# Editing a minibinder against a Veronia Nudix hydrolase domain

A lone leucine sat on a loop in a site otherwise rich in histidines, glutamines and charged residues. The site belonged to the target, a Nudix hydrolase domain-containing protein from Veronia. All structures and binding outcomes here were predicted by a model, and none was measured experimentally.

Target sequence: MIDQTKLKERKLKVCPVVSREMNGETEVLAFCHPLAGKQLVKGTIEIAESPSDAAIRELYEESGVTVIGAPRFLCHWHAVHQNQEWYFYHCQTEKLVGSWQHFTNDDGGHHFAFFWHRLKQLPDSDWHPVFRDALAEIAKHF

Starting binder, 82 residues: QDRSDEFKREKKKILKEFIKEVKKELPDDGEAQKFVEMLEAALAKGPMFAASAIRAFLAKYKELNEIFKKLKKKMKDLMADR

The binder's first helix lay against target Arg10 and Asp107, and its third met the leucine, Leu35. Its fourth helix and tail reached from target Ala36 and His128 to Lys13. Each variant was made from the best design so far, called the baseline.

## Arg3→Gln, Lys8→Asp and Met48→Ser

Binder Arg3 rested against target Arg10, Lys8 against target Asp107, and Met48 against target His110 and His111. With all three replaced, the variant ranked about level with the baseline, which stood. Gln3 still touched Arg10, Ser48 hydrogen-bonded to the backbone of target Gly109, and Asp8 lay near Asp107. Relieving one charge repulsion while creating another may have left little net change.

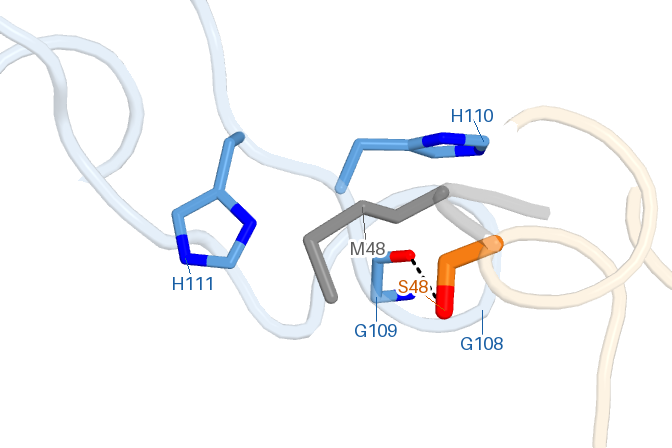
Met48→Ser is shown with the old side chain gray, the new one orange, and target Gly108 through His111 blue. Each close-up shows one of several predicted models, with close polar atoms joined by dashes; the text follows the consensus of the predictions, so the two can differ.

## Lys8→Phe, Asp77→Asn and Arg82→Thr

Lys8 touched target Asp107, and Asp77 hydrogen-bonded to target His128. Arg82 formed a salt bridge with target Asp106 while its backbone bonded to target Lys13 and Thr44. This variant ranked far worse and was dropped. It could not be placed reliably on the target, so its contacts were unknown, and no single edit could be blamed.

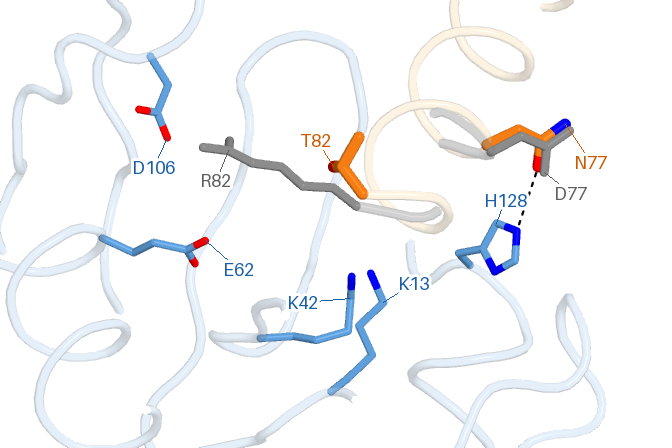
Arg82→Thr and Asp77→Asn appear with target Lys13, Lys42, Glu62, Asp106 and His128.

## Ser4→Lys

Ser4, in the first helix, only grazed target Asp106. A lysine there left the ranking essentially unchanged and was not kept. Despite its complementary charge, Lys4 found no lasting partner on the target.

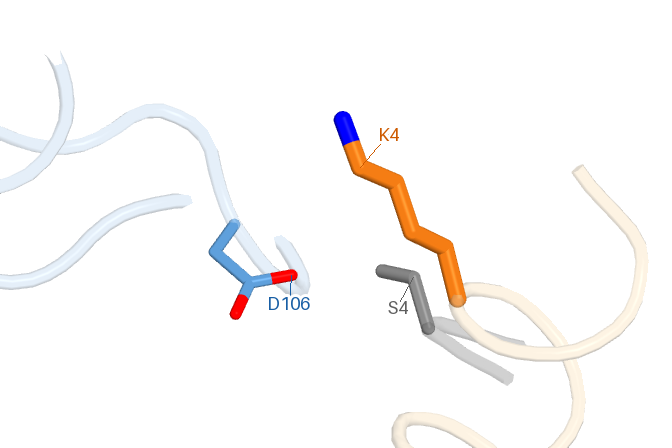
Ser4→Lys is shown with target Asp106.

## Lys11→Phe, Lys76→Met and Asp81→Ser

Lys11 formed a salt bridge with target Asp107. Lys76 touched target Ala36 and bonded to both the side chain and backbone of target Asp126, while Asp81 hydrogen-bonded to target Lys13, His81 and Gln82. The variant performed on a par with the baseline in silico and was set aside.

Phe11 lay against target His110, and Met76 against target Ala36, Trp127 and His128. Ser81 kept the bonds to His81 and Gln82. New packing may have offset the lost polar contacts.

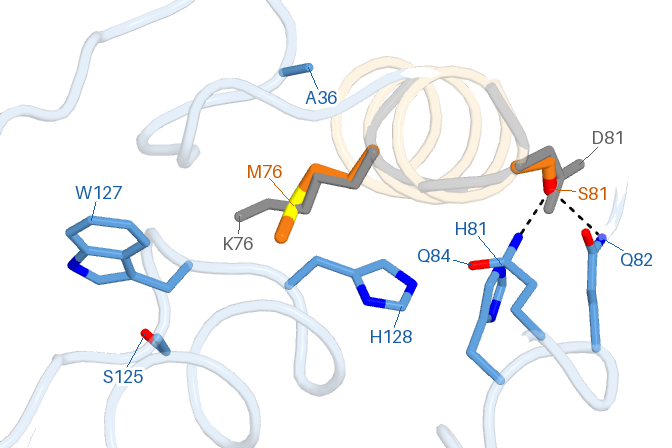
Lys76→Met and Asp81→Ser appear with target Ala36, His81, Gln82, Trp127 and His128.

## Glu6→Leu, Phe7→Tyr and Lys76→Met

Glu6 had no persistent target contact, Phe7 leaned on target Asp107, and Lys76 spanned target Ala36 and Asp126. Together the edits outperformed the baseline in silico, and all were carried forward.

Neither Leu6 nor Tyr7 engaged the target steadily. Met76 packed against target Ala36 and His128, and binder Pro47 reached target Leu35. A flexible, nonpolar methionine plausibly suited the alanine methyl group and histidine ring, but it had brought no net gain with different companion edits, so the credit belonged to the set.

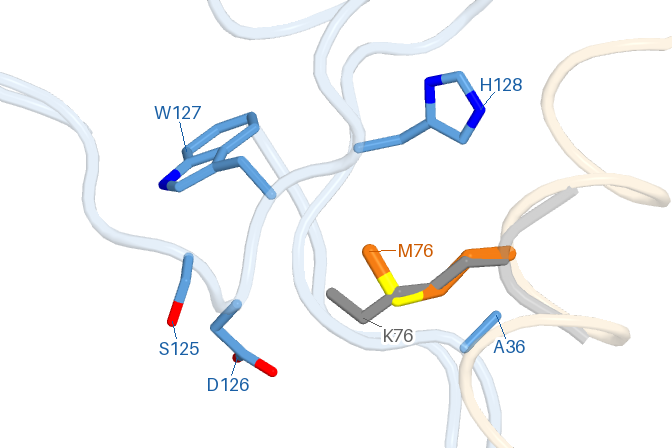
Lys76→Met is shown with target Ala36 and Ser125 through His128.

## Ile54→Thr

In the third helix, Ile54 made only glancing contact with target Leu35. The threonine variant ranked far worse and was discarded. No dependable bound arrangement emerged. Threonine is smaller and more polar than isoleucine, so it may have disturbed hydrophobic packing within the binder or beside Leu35.

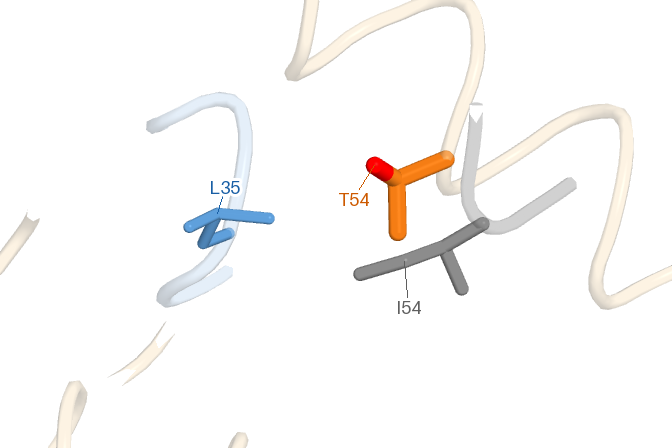
Ile54→Thr appears beside target Leu35.

## Arg3→His

In this baseline, Arg3 formed salt bridges with target Glu46 and Glu58 but also lay near the positive target residues Arg10 and Arg57. Histidine made no appreciable difference to the ranking, and the baseline stayed. His3 merely brushed target Glu61, suggesting that attraction and repulsion had been given up together.

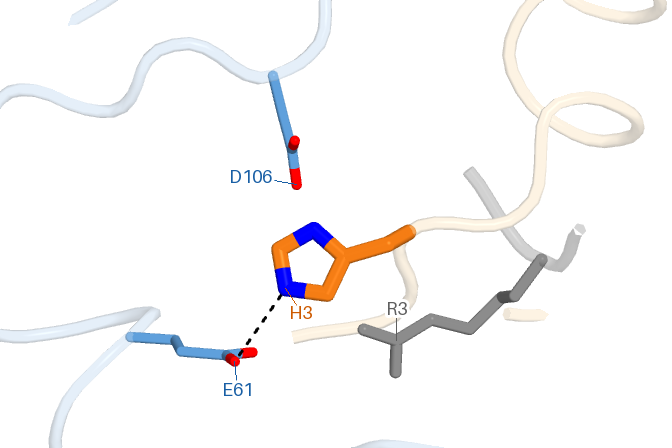
Arg3→His is shown with target Glu61 and Asp106, with the old binder laid onto the new pose.

## Phe57→Val

Phe57 sat in the third helix without a regular target partner. With valine in its place, the design ranked better and became the baseline.

Val57 had no steady target contact either, but other binder residues shifted. Pro47 left target Pro34 and Leu35 for Gly108, Ala51 gained contact with target Leu35, and Met48 lost target His111. The smaller side chain may have acted indirectly, letting the helix settle differently between the target's loops.

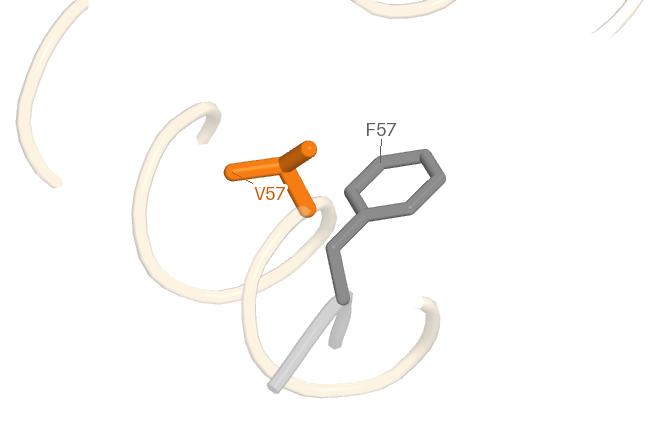
Phe57→Val is shown with no target residue close enough to draw.

## Ser4→Lys in the Val57 design

Ser4 still lay at the fringe of target Asp106. The variant ranked alongside the baseline and was not adopted. Lys4 touched the aspartate just as faintly, apparently adding nothing useful, and binder Met79 lost contact with target Ala36.

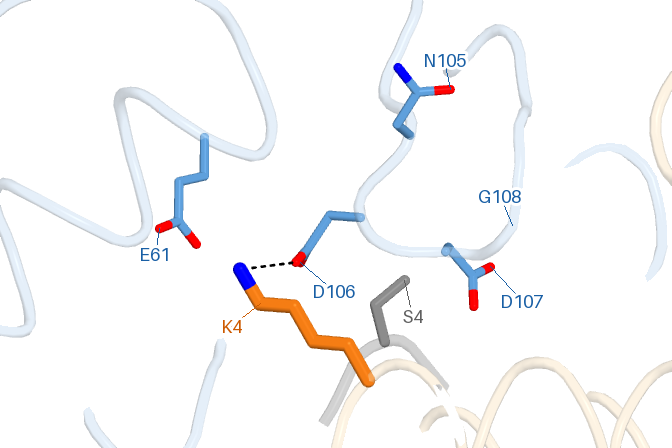
Ser4→Lys appears with target Glu61 and Asn105 through Gly108.

## Arg3→Glu, Ala50→Asp and Ile54→Thr

Arg3 lay near the like charge of target Arg10, Ala50 had no stable target contact, and Ile54 skimmed target Leu35. This combination underperformed by a wide margin in silico and was rejected.

Glu3 formed a salt bridge with Arg10, but Asp50 and Thr54 found no steady partners, and binder Lys8 and Lys11 lost target Asp107. Making the third helix more polar may have cost more than the new charge pair supplied, consistent with the result for Thr54 alone.

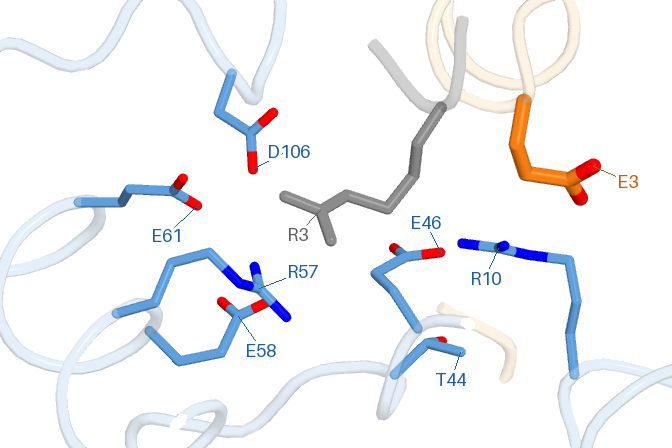
Arg3→Glu is shown with target Arg10, Glu46, Arg57, Glu58 and nearby residues.

## Tyr7→Phe, Arg55→Tyr and Arg82→Asn

Tyr7 rested on target Asp107, and Arg55 just reached target Pro34. Arg82 formed salt bridges with target Glu62 and Asp106, and its backbone bonded to target Lys13 and Thr44. The variant ranked better, so all three edits entered the baseline.

Tyr55 hydrogen-bonded to the backbone of Pro34, and binder Ile54 now packed against target Leu35. Phe7 and Asn82 made only faint contacts. A closer fit to the leucine's loop may have outweighed the lost salt bridges, although none of these edits was tested alone.

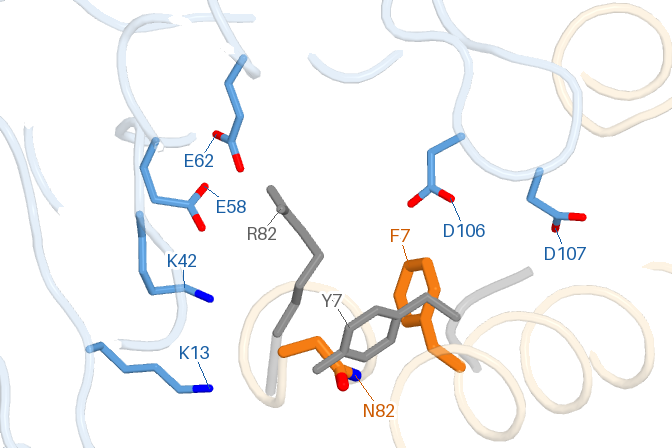
Arg82→Asn and Tyr7→Phe appear with target Lys13, Lys42, Glu62, Asp106 and Asp107.

## Arg3→Glu

Arg3 lay against target Arg10, positive charge beside positive charge. Reversing the binder's charge there produced a near tie in the ranking, and arginine remained. Glu3 settled against target Asp106, apparently exchanging one repulsion for another on this patch of mixed charge.

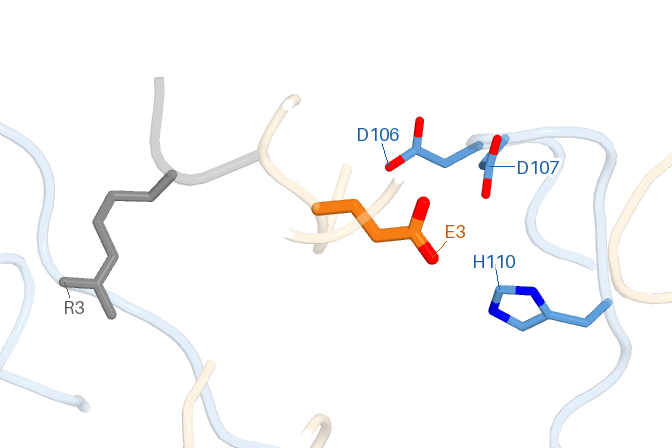
Arg3→Glu is shown with target Asp106, Asp107 and His110, with the old binder superimposed on the new pose.

## Arg3→Glu, Ala42→Ile and Ala50→Asp

Arg3 touched target Arg10, whereas Ala42 in the second helix and Ala50 in the third had no consistent target contact. The variant ranked worse and was abandoned.

Glu3 paired with Arg10, the other new side chains found no steady partners, and binder Pro47 lost target Asp107 and His110. Because Glu3 alone had been neutral, Ile42 or Asp50 seemed the likelier cause. Asp50 had now appeared in two setbacks, though never by itself.

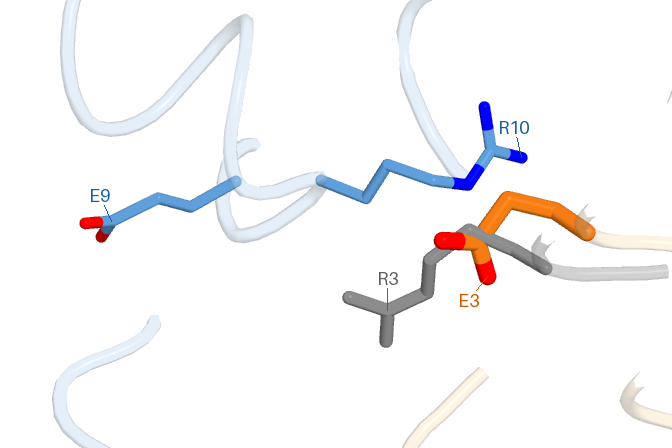
Arg3→Glu appears with target Glu9 and Arg10.

## Met48→Tyr

Met48 packed against target Phe103 and shared a backbone-to-backbone hydrogen bond with target Gly109. Tyrosine ranked about the same and was not retained. Tyr48 preserved that bond while resting on target Gly109, His110 and His111. Since the bond involved neither side chain, it could plausibly survive such an exchange.

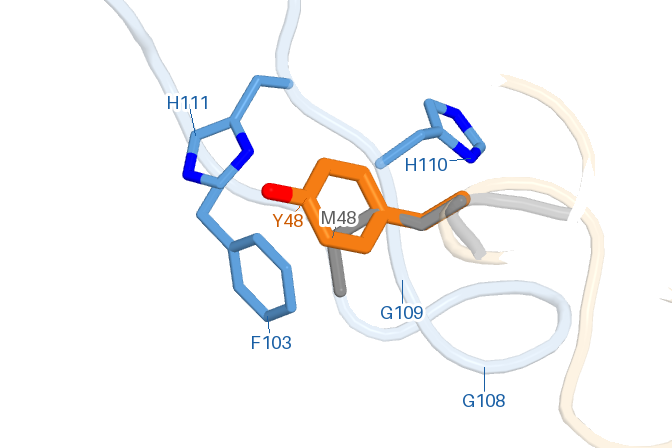
Met48→Tyr is shown with target Phe103 and Gly108 through His111.

## Ser4→Lys, Phe7→Tyr and Ile54→Thr

Ser4 now lacked a steady target contact, Phe7 grazed target Asp106, and Ile54 sat against target Leu35. In silico, the variant underperformed the baseline, which was kept.

Lys4 formed a salt bridge with Asp106, but neither Tyr7 nor Thr54 held a target contact. Losing the isoleucine's hydrophobic packing was the likeliest cause, since every variant containing Thr54 had ranked below its baseline.

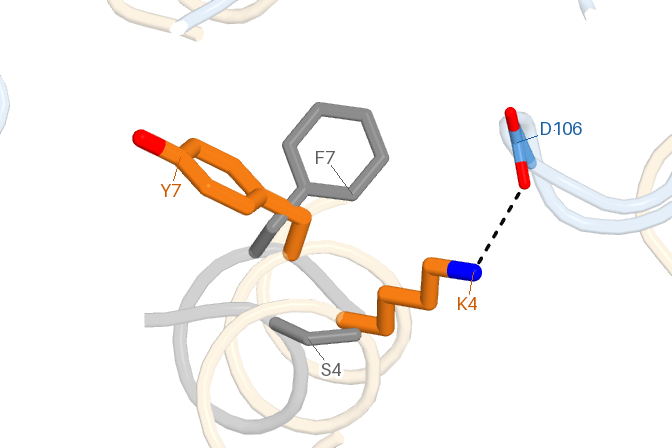
Ser4→Lys and Phe7→Tyr appear with target Asp106.

## Met76→Leu

Met76 nestled against target Ala36, Trp127 and His128. The leucine variant ranked far worse, and methionine stayed. Leu76 kept Ala36 and His128 but touched target Gln39 instead of Trp127. Its shorter, branched side chain may have been unable to reach the tryptophan, although this modest change in contacts did not fully explain so large a drop.

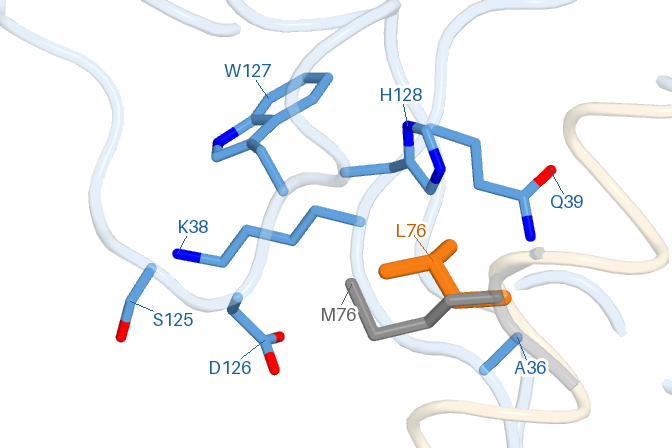
Met76→Leu is shown with target Ala36, Gln39, Trp127, His128 and their neighbors.

## Ala51→Ser

Ala51 lay against target Pro34 and Leu35. Adding a hydroxyl group left the ranking much as it was, and the baseline held. Ser51 lost Pro34 but kept Leu35, suggesting that either small side chain could fit.

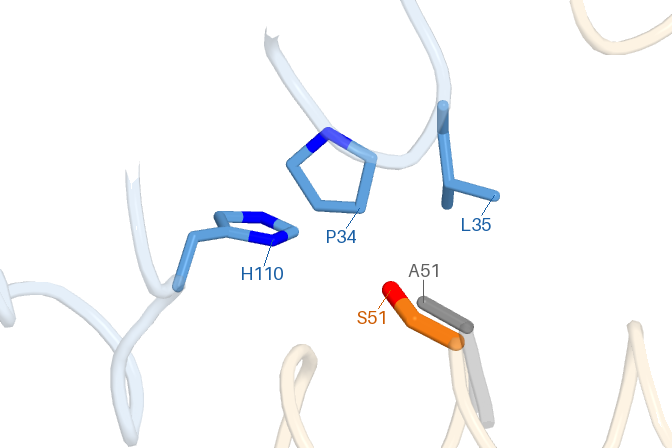
Ala51→Ser appears with target Pro34, Leu35 and His110.

## Glu6→Leu, Arg55→Tyr, Phe57→Val, Lys76→Met and Arg82→Asn together

The best design carried these five edits, with position 7 restored to phenylalanine. It ranked far better than the starting binder, and its interface was predicted with confidence.

Final binder: QDRSDLFKREKKKILKEFIKEVKKELPDDGEAQKFVEMLEAALAKGPMFAASAIYAVLAKYKELNEIFKKLKKKMMDLMADN

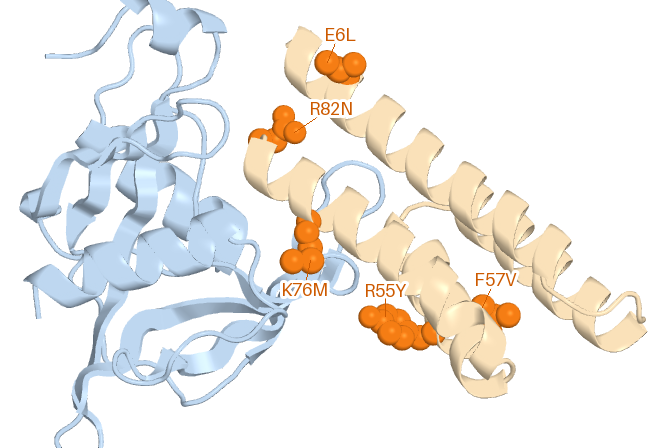
The whole final complex shows the target in pale blue, the binder in pale orange, and the side chains that differ from the start as orange spheres.

## What this target wanted from a binder

The predictions favored an interface carried by the binder's third and fourth helices. In the third, a small residue at 51 and hydrophobic Ile54 met target Leu35, Tyr55 bonded to the backbone of target Pro34, and Pro47 and the backbone of residue 48 engaged the target loop around Gly109. Valine was preferred to phenylalanine at 57, without steady target contact.

In the fourth helix, the favored design placed flexible Met76 against target Ala36, Trp127 and His128. Met75 covered target Leu35 and Ala36, and Met79 met target His33 and Gln39, though neither methionine was varied. Polar side chains completed the surface, linking binder Lys72 to target Asp126, Asp77 to target His128, and Asp81 to target His81 and Gln82.

The predictions most clearly disfavored threonine at 54 and leucine at 76. Aspartate at 50 and the combination of Phe8, Asn77 and Thr82 were also suspect, on evidence from grouped edits only. Changing the charge at binder positions 3 or 4 brought no predicted benefit, even when a new salt bridge formed.